Scientist: The target is a sigma factor from Neglectibacter timonensis.

Target sequence: MVEKPKTAVLIQAARKGDRQAFTTLIGFYRQTLYATAMAITHNENNAMDAIQDTVLSMWEKLGSLKKPAYFKSWMTRILINRKLQVQVGHPAVENWGFR

Starting nanobody, numbered sequentially along the chain: QVQLQESGGGLVQAGGSLRLSCAASGNTLIIYRLGWYRQAPGKEREFVAGIRGSRTVYADSVKGRFTISRDNAKNTVYLQMNSLKPEDTAVYYCAAQSLITREDYWGQGTQVTVSS

A model of the two together, with the target as the first chain:
């Protein structure tokens, strides 16, 4: 699916490290992320957890996106594959590091 | 990016219960984890409880008495405080962490006072 010109600009900026462009971009895909996550998890709390994990993974993996036009399918694949990934657990004693 | 508003604090007798709420607004999908901290007069702010997805962590001093939970549809985190003791008296702060923006977000705090 071809991305709209506005999202393509945001995707390019995010790939260069623009965190604000990335968070804006996530806002445009909120409904798609929610619908997909609910279809997978069938549970609202689990869906939101899946979305938040996916958003972090997308930020970390932006270098793997070949073209802006692939953004939606790339995002959807990351969300779907979350069920197959080992979720990173916290240590038995967790240091959360809020500053 | 993210704003947090605590509510539910107040005065309660020892052995009583309170439920604190923390409503998150703004760009909430970037939140990685949420937690509760507290600060008693003359003491340093200390961790109380945290939540990341279905995983919860508690300070030893509150285990078995406090329960952290989350309503993601309302972007709200709760702290159910049971069997309250005078030493639980403090200002309770909600905090959120984003690994994307590298910012920690704090609420303004809500006072909890437990009388003998």
């Amino acid at each position: 699916m071809v991305e709209k010109p506005k999202t393509a600009v945001l995707i390019q900026a995010a790939r260069k490290g623009d965190r604000q462009a990335f968070t804006t971009l996530i806002g445009f895909y909120r409904q798609t992320l929610y619908a997909t996550a609910m279809a997978i998890t069938h549970n609202e709390n689990n869906a939101m957890d899946a979305i938040q994990d996916t958003v972090l993974s997308m930020w970390e993996k932006l270098g793997s996106l070949k073209k802006p036009a692939y953004f939606k399918s790339w995002m959807t694949r990351i969300l779907i594959n979350r069920k197959l990934q080992v979720q990173v657990g916290h240590p038995a004693v967790e240091n959360w590091g809020f500053r | 990016q993210v704003q947090l508003q605590e509510s539910g604090g107040g005065l309660v007798q020892a052995g009583g219960s309170l439920r604190l709420s923390c409503a998150a607004s703004g760009n909430t999908l970037i939140i990685y984890r949420l937690g509760w901290y507290r600060q008693a007069p003359g003491k340093e702010r200390e961790f109380v409880a945290g939540i990341r997805g279905s995983r919860t962590v508690y300070a030893d001093s509150v285990k078995g008495r406090f329960t952290i939970s989350r309503d993601n549809a309302k972007n709200t985190v709760y702290l159910q405080m049971n069997s309250l003791k005078p030493e639980d008296t403090a200002v309770y702060y909600c905090a959120a962490q984003s690994l994307i923006t590298r910012e920690d977000y704090w609420g303004q705090g809500t006072q909890v006072t437990v009388s003998s």

The structures and outcomes we discuss come from a structural model, so they are plausible predictions that no measurement has confirmed.

The first trial is I30V, in CDR1 of the binder. What happens?

Colleague: It is predicted to be deleterious. Valine still rests against target T23, but the binder's T28 loses its backbone hydrogen bond to target Q52, and its Y32 leaves target L56. Being a carbon shorter, valine may support the loop less well. We keep isoleucine.

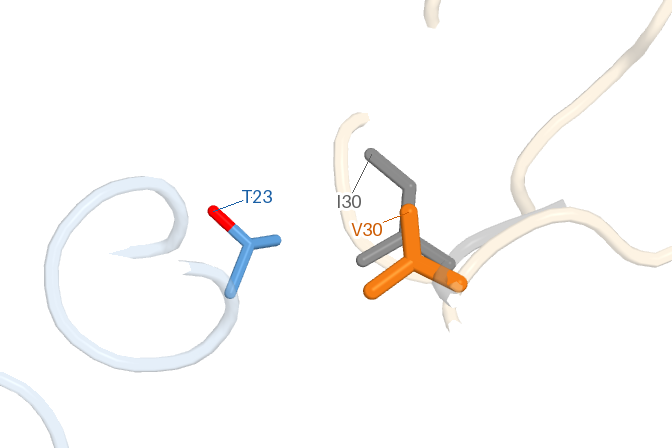
I30V beside target T23, with the old side chain in gray, the new one in orange and target residues in blue. In every panel, a dashed line is a polar contact in that particular model; a bond that most other predictions lack is treated as absent in the text.

Scientist: What about R102L, in CDR3?

Colleague: That comes out neutral in the prediction. Leucine touches target R19 as arginine did, without putting two positive charges together. Any relief from repulsion seems too small to matter, and the starting sequence remains the working design.

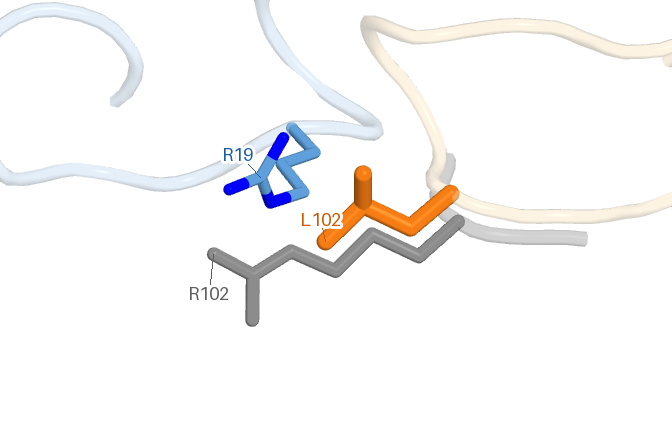
R102L with target R19.

Scientist: And L34I, in CDR1?

Colleague: The substitution is predicted to be beneficial. Leucine only grazes target W96 and F98, and isoleucine only W96, so the effect is probably indirect. The binder shifts: its L29 gives up target I26 and R30, while its I30 settles against target R30 and M48. Branching closer to the backbone may change how the loop sits. L34I enters the working design.

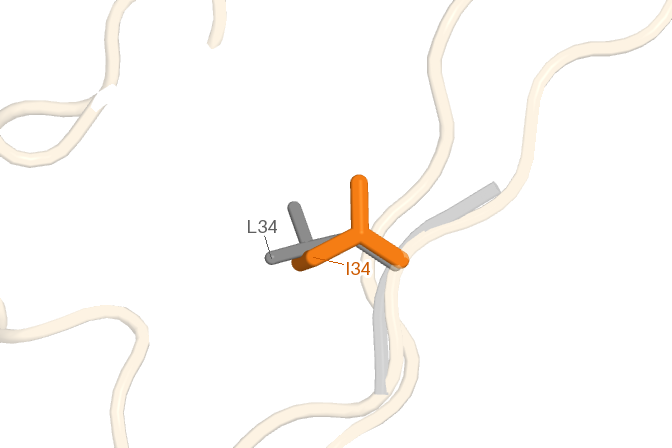
L34I, with the old binder laid onto the new pose and no target residue near enough to draw.

Scientist: How does G53T/V57I fare, in CDR2?

Colleague: The pair is predicted to be strongly deleterious. The binder's G53 made a backbone hydrogen bond to target Q52, whereas threonine presses on target D49. I57 keeps the contact with target W96 and adds V93. The pose moves, and the binder's I30 loses its new contacts. Crowding at position 53 is plausible, but the two effects can't be separated. Neither substitution stays.

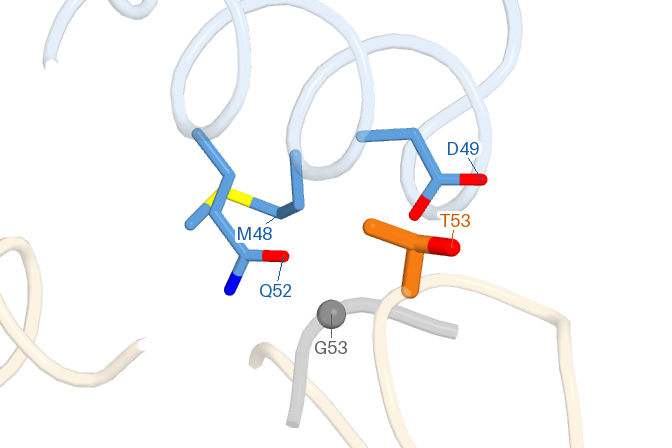
G53T with target M48, D49 and Q52.

Scientist: Suppose we take S54T, in the same loop.

Colleague: Here the prediction is strongly deleterious. Like serine, threonine touches target N45 and hydrogen bonds to target D49 through both backbone and side chain. Its extra methyl group may be awkward so close to the target helix, and the binder's R52 loses a salt bridge to target E94. Serine stays.

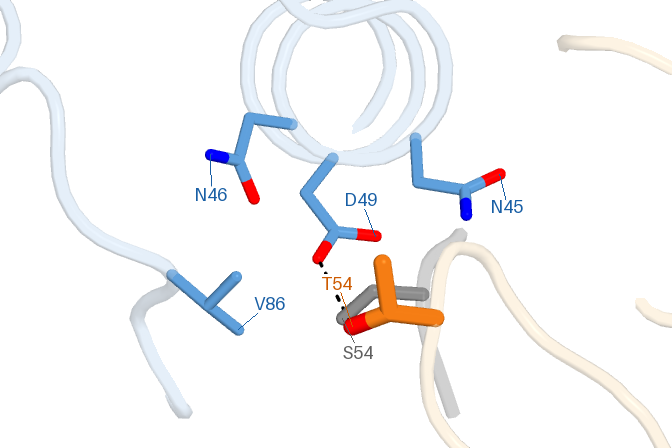
S54T among target N45, N46, D49 and V86.

Scientist: What does S98N/D104Y do in CDR3?

Colleague: Together they are predicted to be beneficial. Serine only brushed target T23, and the longer asparagine reaches it with a hydrogen bond. Position 104 stays peripheral, with aspartate skimming target F98 and tyrosine skimming W96 and G97. Elsewhere, the binder gains a Y32 backbone hydrogen bond to target Q52, an R55 salt bridge to target D53, and I100 packing against target W59. Neither substitution can be credited alone, and both join the working design.

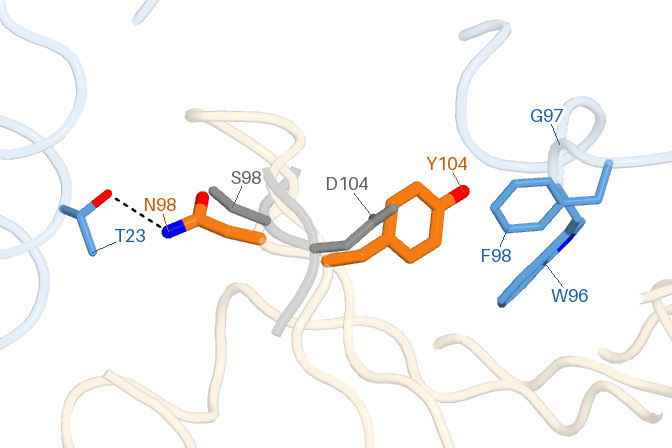
S98N/D104Y with target T23, W96, G97 and F98.

Scientist: Back in CDR2, what about R52K/R55T?

Colleague: The predicted effect is neutral. The binder's R52 hydrogen bonded to target Q52 and touched V93, and both arginines formed salt bridges with target D53. Lysine makes only glancing contact, and threonine has no steady partner. The binder's G53 regains its backbone bond to target Q52, which may compensate. The working design is unchanged.

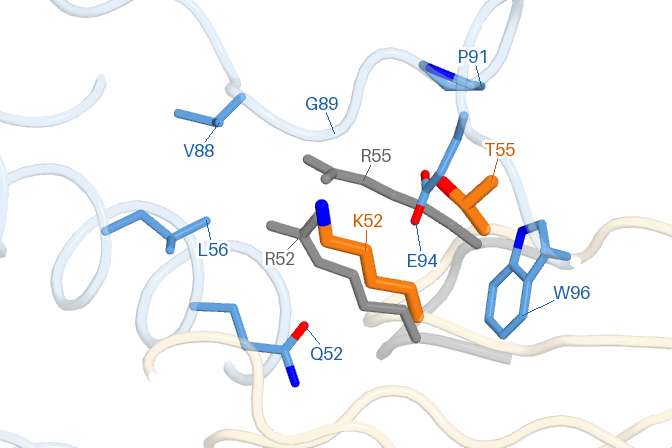
R52K/R55T near target Q52, L56, E94 and W96.

Scientist: And R52K/V57N?

Colleague: This is also predicted to be neutral. Lysine pairs with target E94 in place of D53, while asparagine keeps valine's packing on target W96 and adds a hydrogen bond to it. The binder's R55 loses target D53 too, so those salt bridges appear replaceable. We carry neither forward.

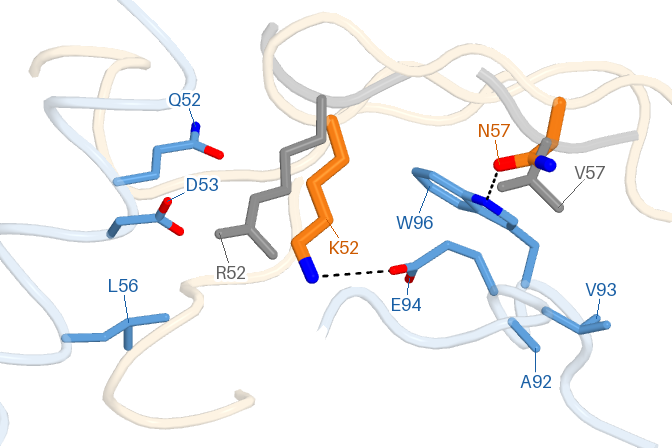
R52K/V57N with target Q52, D53, E94 and W96.

Scientist: How about I30R/T101P, spanning CDR1 and CDR3?

Colleague: The combination is predicted to be strongly deleterious, and the model cannot place the binder with confidence. The binder's I30 lay against target R30, M48 and I51, a largely hydrophobic patch with a positive charge that should suit arginine poorly. Proline replaces a threonine touching target R19 and could distort CDR3. Either might be responsible, and both are dropped.

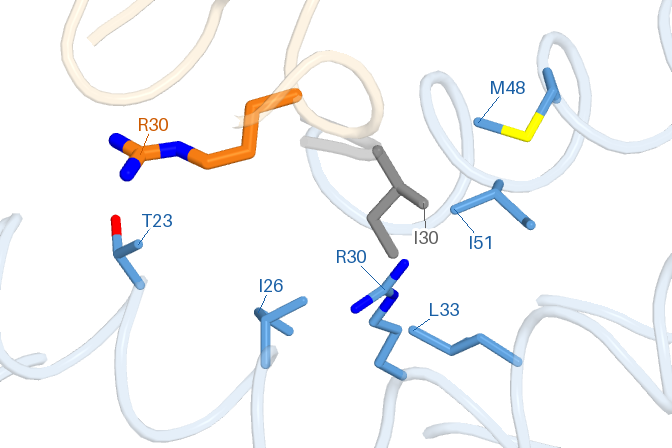
I30R with target I26, R30, M48 and I51.

Scientist: What comes of G53L/R55Y, in CDR2?

Colleague: A strongly deleterious result is predicted. Leucine pushes against target D49 and Q52, which glycine only skirted, and tyrosine exchanges the salt bridge to target D53 for a faint touch on Q87. The binder's S54 loses its backbone bond to target D49, and its framework N72 loses a hydrogen bond to target E44. Added bulk may hold the loop away, so we keep the working design.

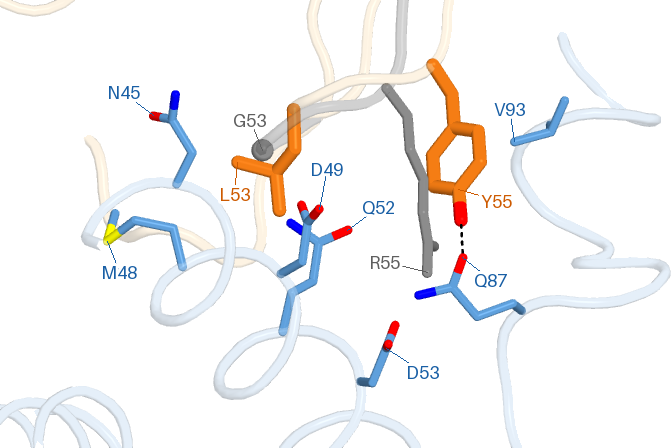
G53L/R55Y near target D49, Q52, D53 and Q87.

Scientist: And S54G?

Colleague: That is predicted to be neutral. Glycine gives up serine's side-chain bond to target D49 and its contact with N45, but retains the backbone bond to D49. Taken with S54T, this suggests that small size matters more than the hydroxyl. With nothing gained, serine remains.

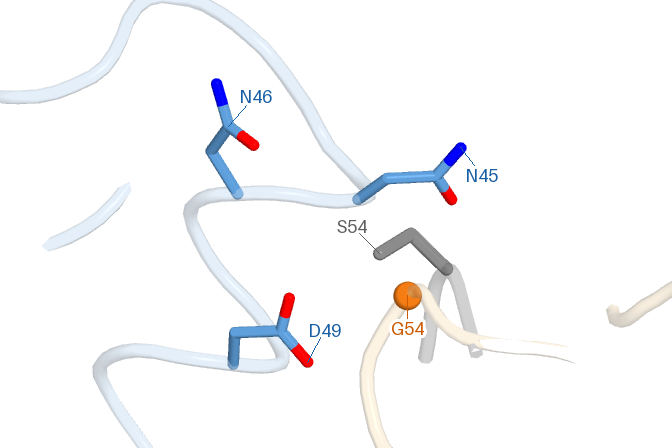
S54G with target N45, N46 and D49.

Scientist: What about T101H, in CDR3?

Colleague: The model predicts a deleterious effect. Histidine lies against target R19 just as threonine does, and the contacts offer no clear explanation. Threonine is retained.

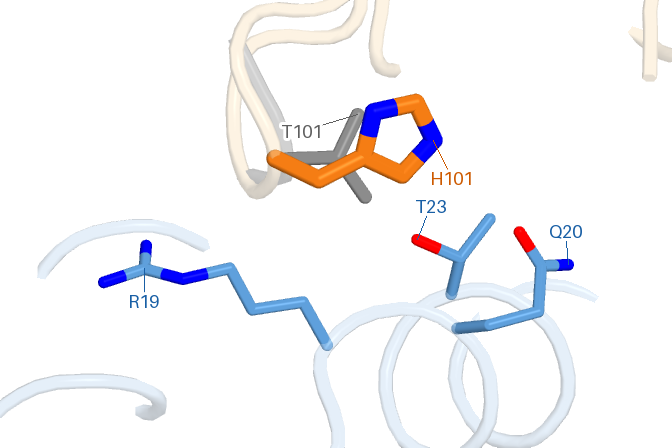
T101H beside target R19, Q20 and T23.

Scientist: Then G50W/R55L, in CDR2?

Colleague: They are predicted to be strongly deleterious. Both new side chains meet target P91, whereas glycine sat lightly by target W96 and arginine paired with target D53. The binder's V57 loses target W96, and its N72 again loses the bond to target E44. The bulky tryptophan may displace the target's W96 loop, though its effect isn't isolated. Both are discarded.

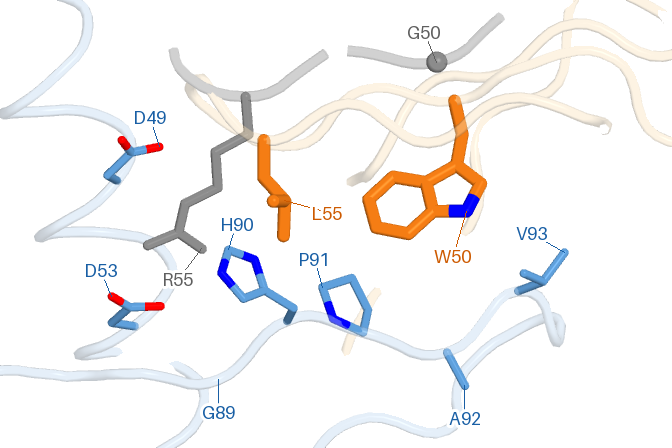
G50W/R55L near target D53, H90, P91 and V93.

Scientist: What does G53R do by itself?

Colleague: It is predicted to be strongly deleterious. Arginine gains a backbone bond to target D49 and a salt bridge to target D53, but the binder's R55 loses that same partner and its N72 separates from target E44. Every replacement for G53 has been in a design that fared much worse, so the loop probably needs glycine's small size or backbone freedom. We leave it in place.

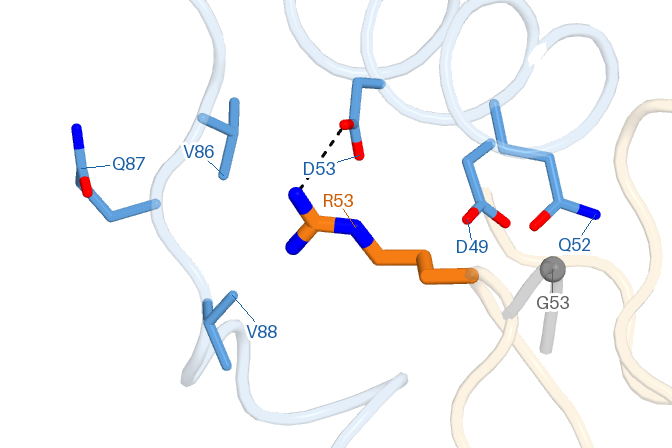
G53R with target D49, Q52 and D53, the old binder laid onto the new pose.

Scientist: And G50A/R52L, also in CDR2?

Colleague: Strongly deleterious, according to the prediction. Alanine reaches target F98, and leucine replaces arginine's polar bonds with packing on target Q52 and W96. The binder shifts, and its R33 and Y37 lose their hydrogen bonds to the backbone of target N95 and W96, respectively. Either the added methyl or the lost charge could contribute. The working design stands.

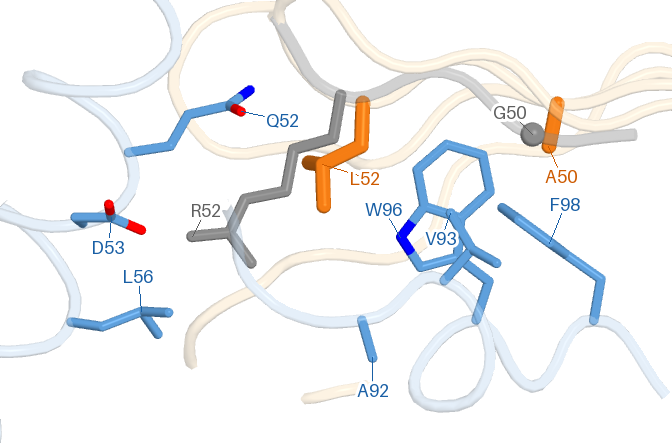
G50A/R52L with target Q52, D53, W96 and F98.

Scientist: How does Y104F fare, in CDR3?

Colleague: Removing the hydroxyl is predicted to be neutral. Phenylalanine packs against target F98, where tyrosine only skimmed W96 and G97. Either ring seems acceptable at this edge of the interface, and tyrosine stays.

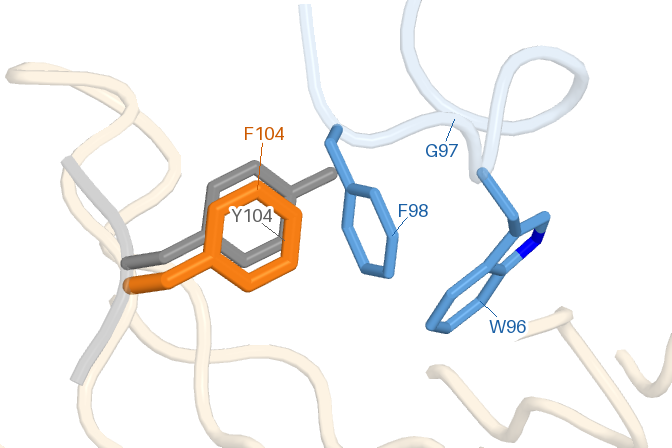
Y104F with target W96, G97 and F98.

Scientist: What about G50D alone, in CDR2?

Colleague: Its predicted effect is strongly deleterious. Aspartate finds no stable partner, while the binder's Y37 and V57 both lose their hold on target W96. Together with the tryptophan and alanine variants, this suggests that glycine leaves room for the target's loop. G50 is kept.

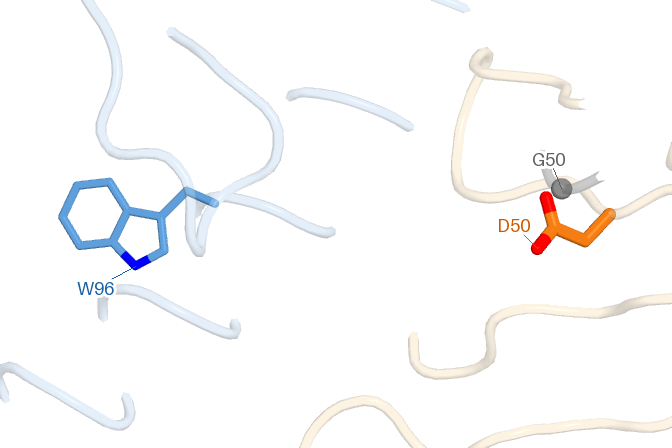
G50D beside target W96.

Scientist: And I100M, in CDR3?

Colleague: That swap is predicted to be strongly deleterious. Methionine keeps the backbone bond to target R19 and still touches target F22, V55 and W59, losing only the packing on R19. So small a difference hardly explains the outcome, though the stiffer, branched isoleucine may fit this hydrophobic pocket better. We keep I100.

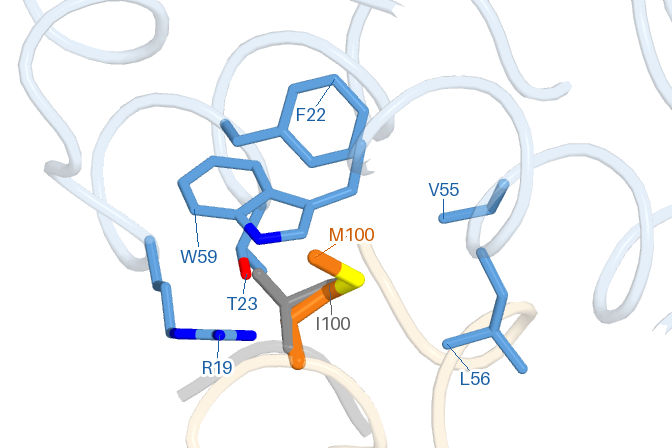
I100M among target R19, F22, V55 and W59.

Scientist: What happens with G35N, in CDR1?

Colleague: It is predicted to be deleterious. Asparagine, like glycine, hardly reaches target W96, but the binder's Y37 loses its bond to that residue's backbone, and its I31 leaves target V55. A side chain here may disturb the surface on which the target's loop rests. Glycine stays.

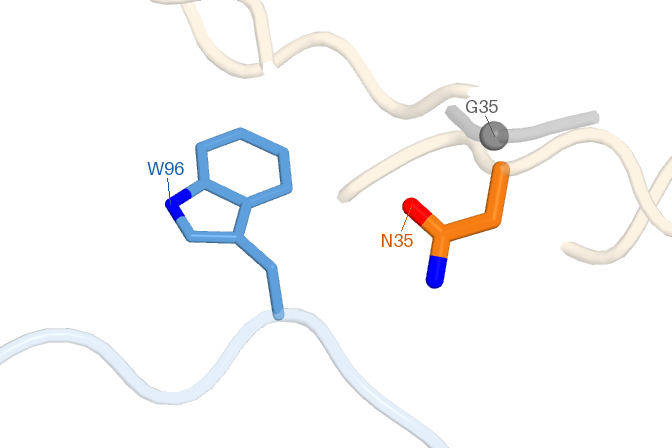
G35N near target W96.

Scientist: Which design is best overall?

Colleague: The one carrying L34I/S98N/D104Y. It is predicted to be a large improvement on the start, with moderate confidence in the modelled interface.

Its sequence is: QVQLQESGGGLVQAGGSLRLSCAASGNTLIIYRIGWYRQAPGKEREFVAGIRGSRTVYADSVKGRFTISRDNAKNTVYLQMNSLKPEDTAVYYCAAQNLITREYYWGQGTQVTVSS

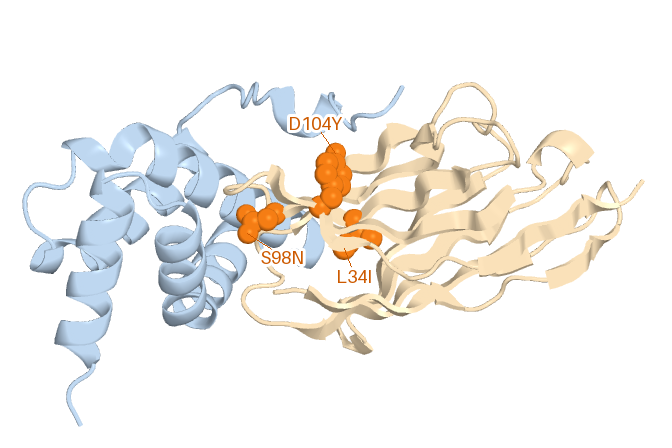
The final complex, with the target in pale blue, the binder in pale orange and the side chains that differ from the start as orange spheres.

Scientist: So what does this target want from a binder?

Colleague: The predictions favor isoleucine at binder positions 30 and 100, the first against target R30, M48 and I51, the second against target F22, V55 and W59. They also favor isoleucine at 34, apparently for its indirect effect on the pose, and threonine at 101. Asparagine at 98, bonding to target T23, does well in combination with an aromatic residue at 104.

Near target D49, the binder's CDR2 does best staying compact, with glycine at 53 and serine or glycine at 54. Arginine or lysine is accepted at 52, and the salt bridges to target D53 look dispensable. The target's W96 and F98 rest on the binder's R33, Y37, F47, V57 and W106, and glycines at binder positions 35 and 50 seem to leave them room.

The predictions argue against filling the spaces at 35, 50 and 53, even to gain a contact, and against assuming that a similar side chain will serve at 30, 54 or 100.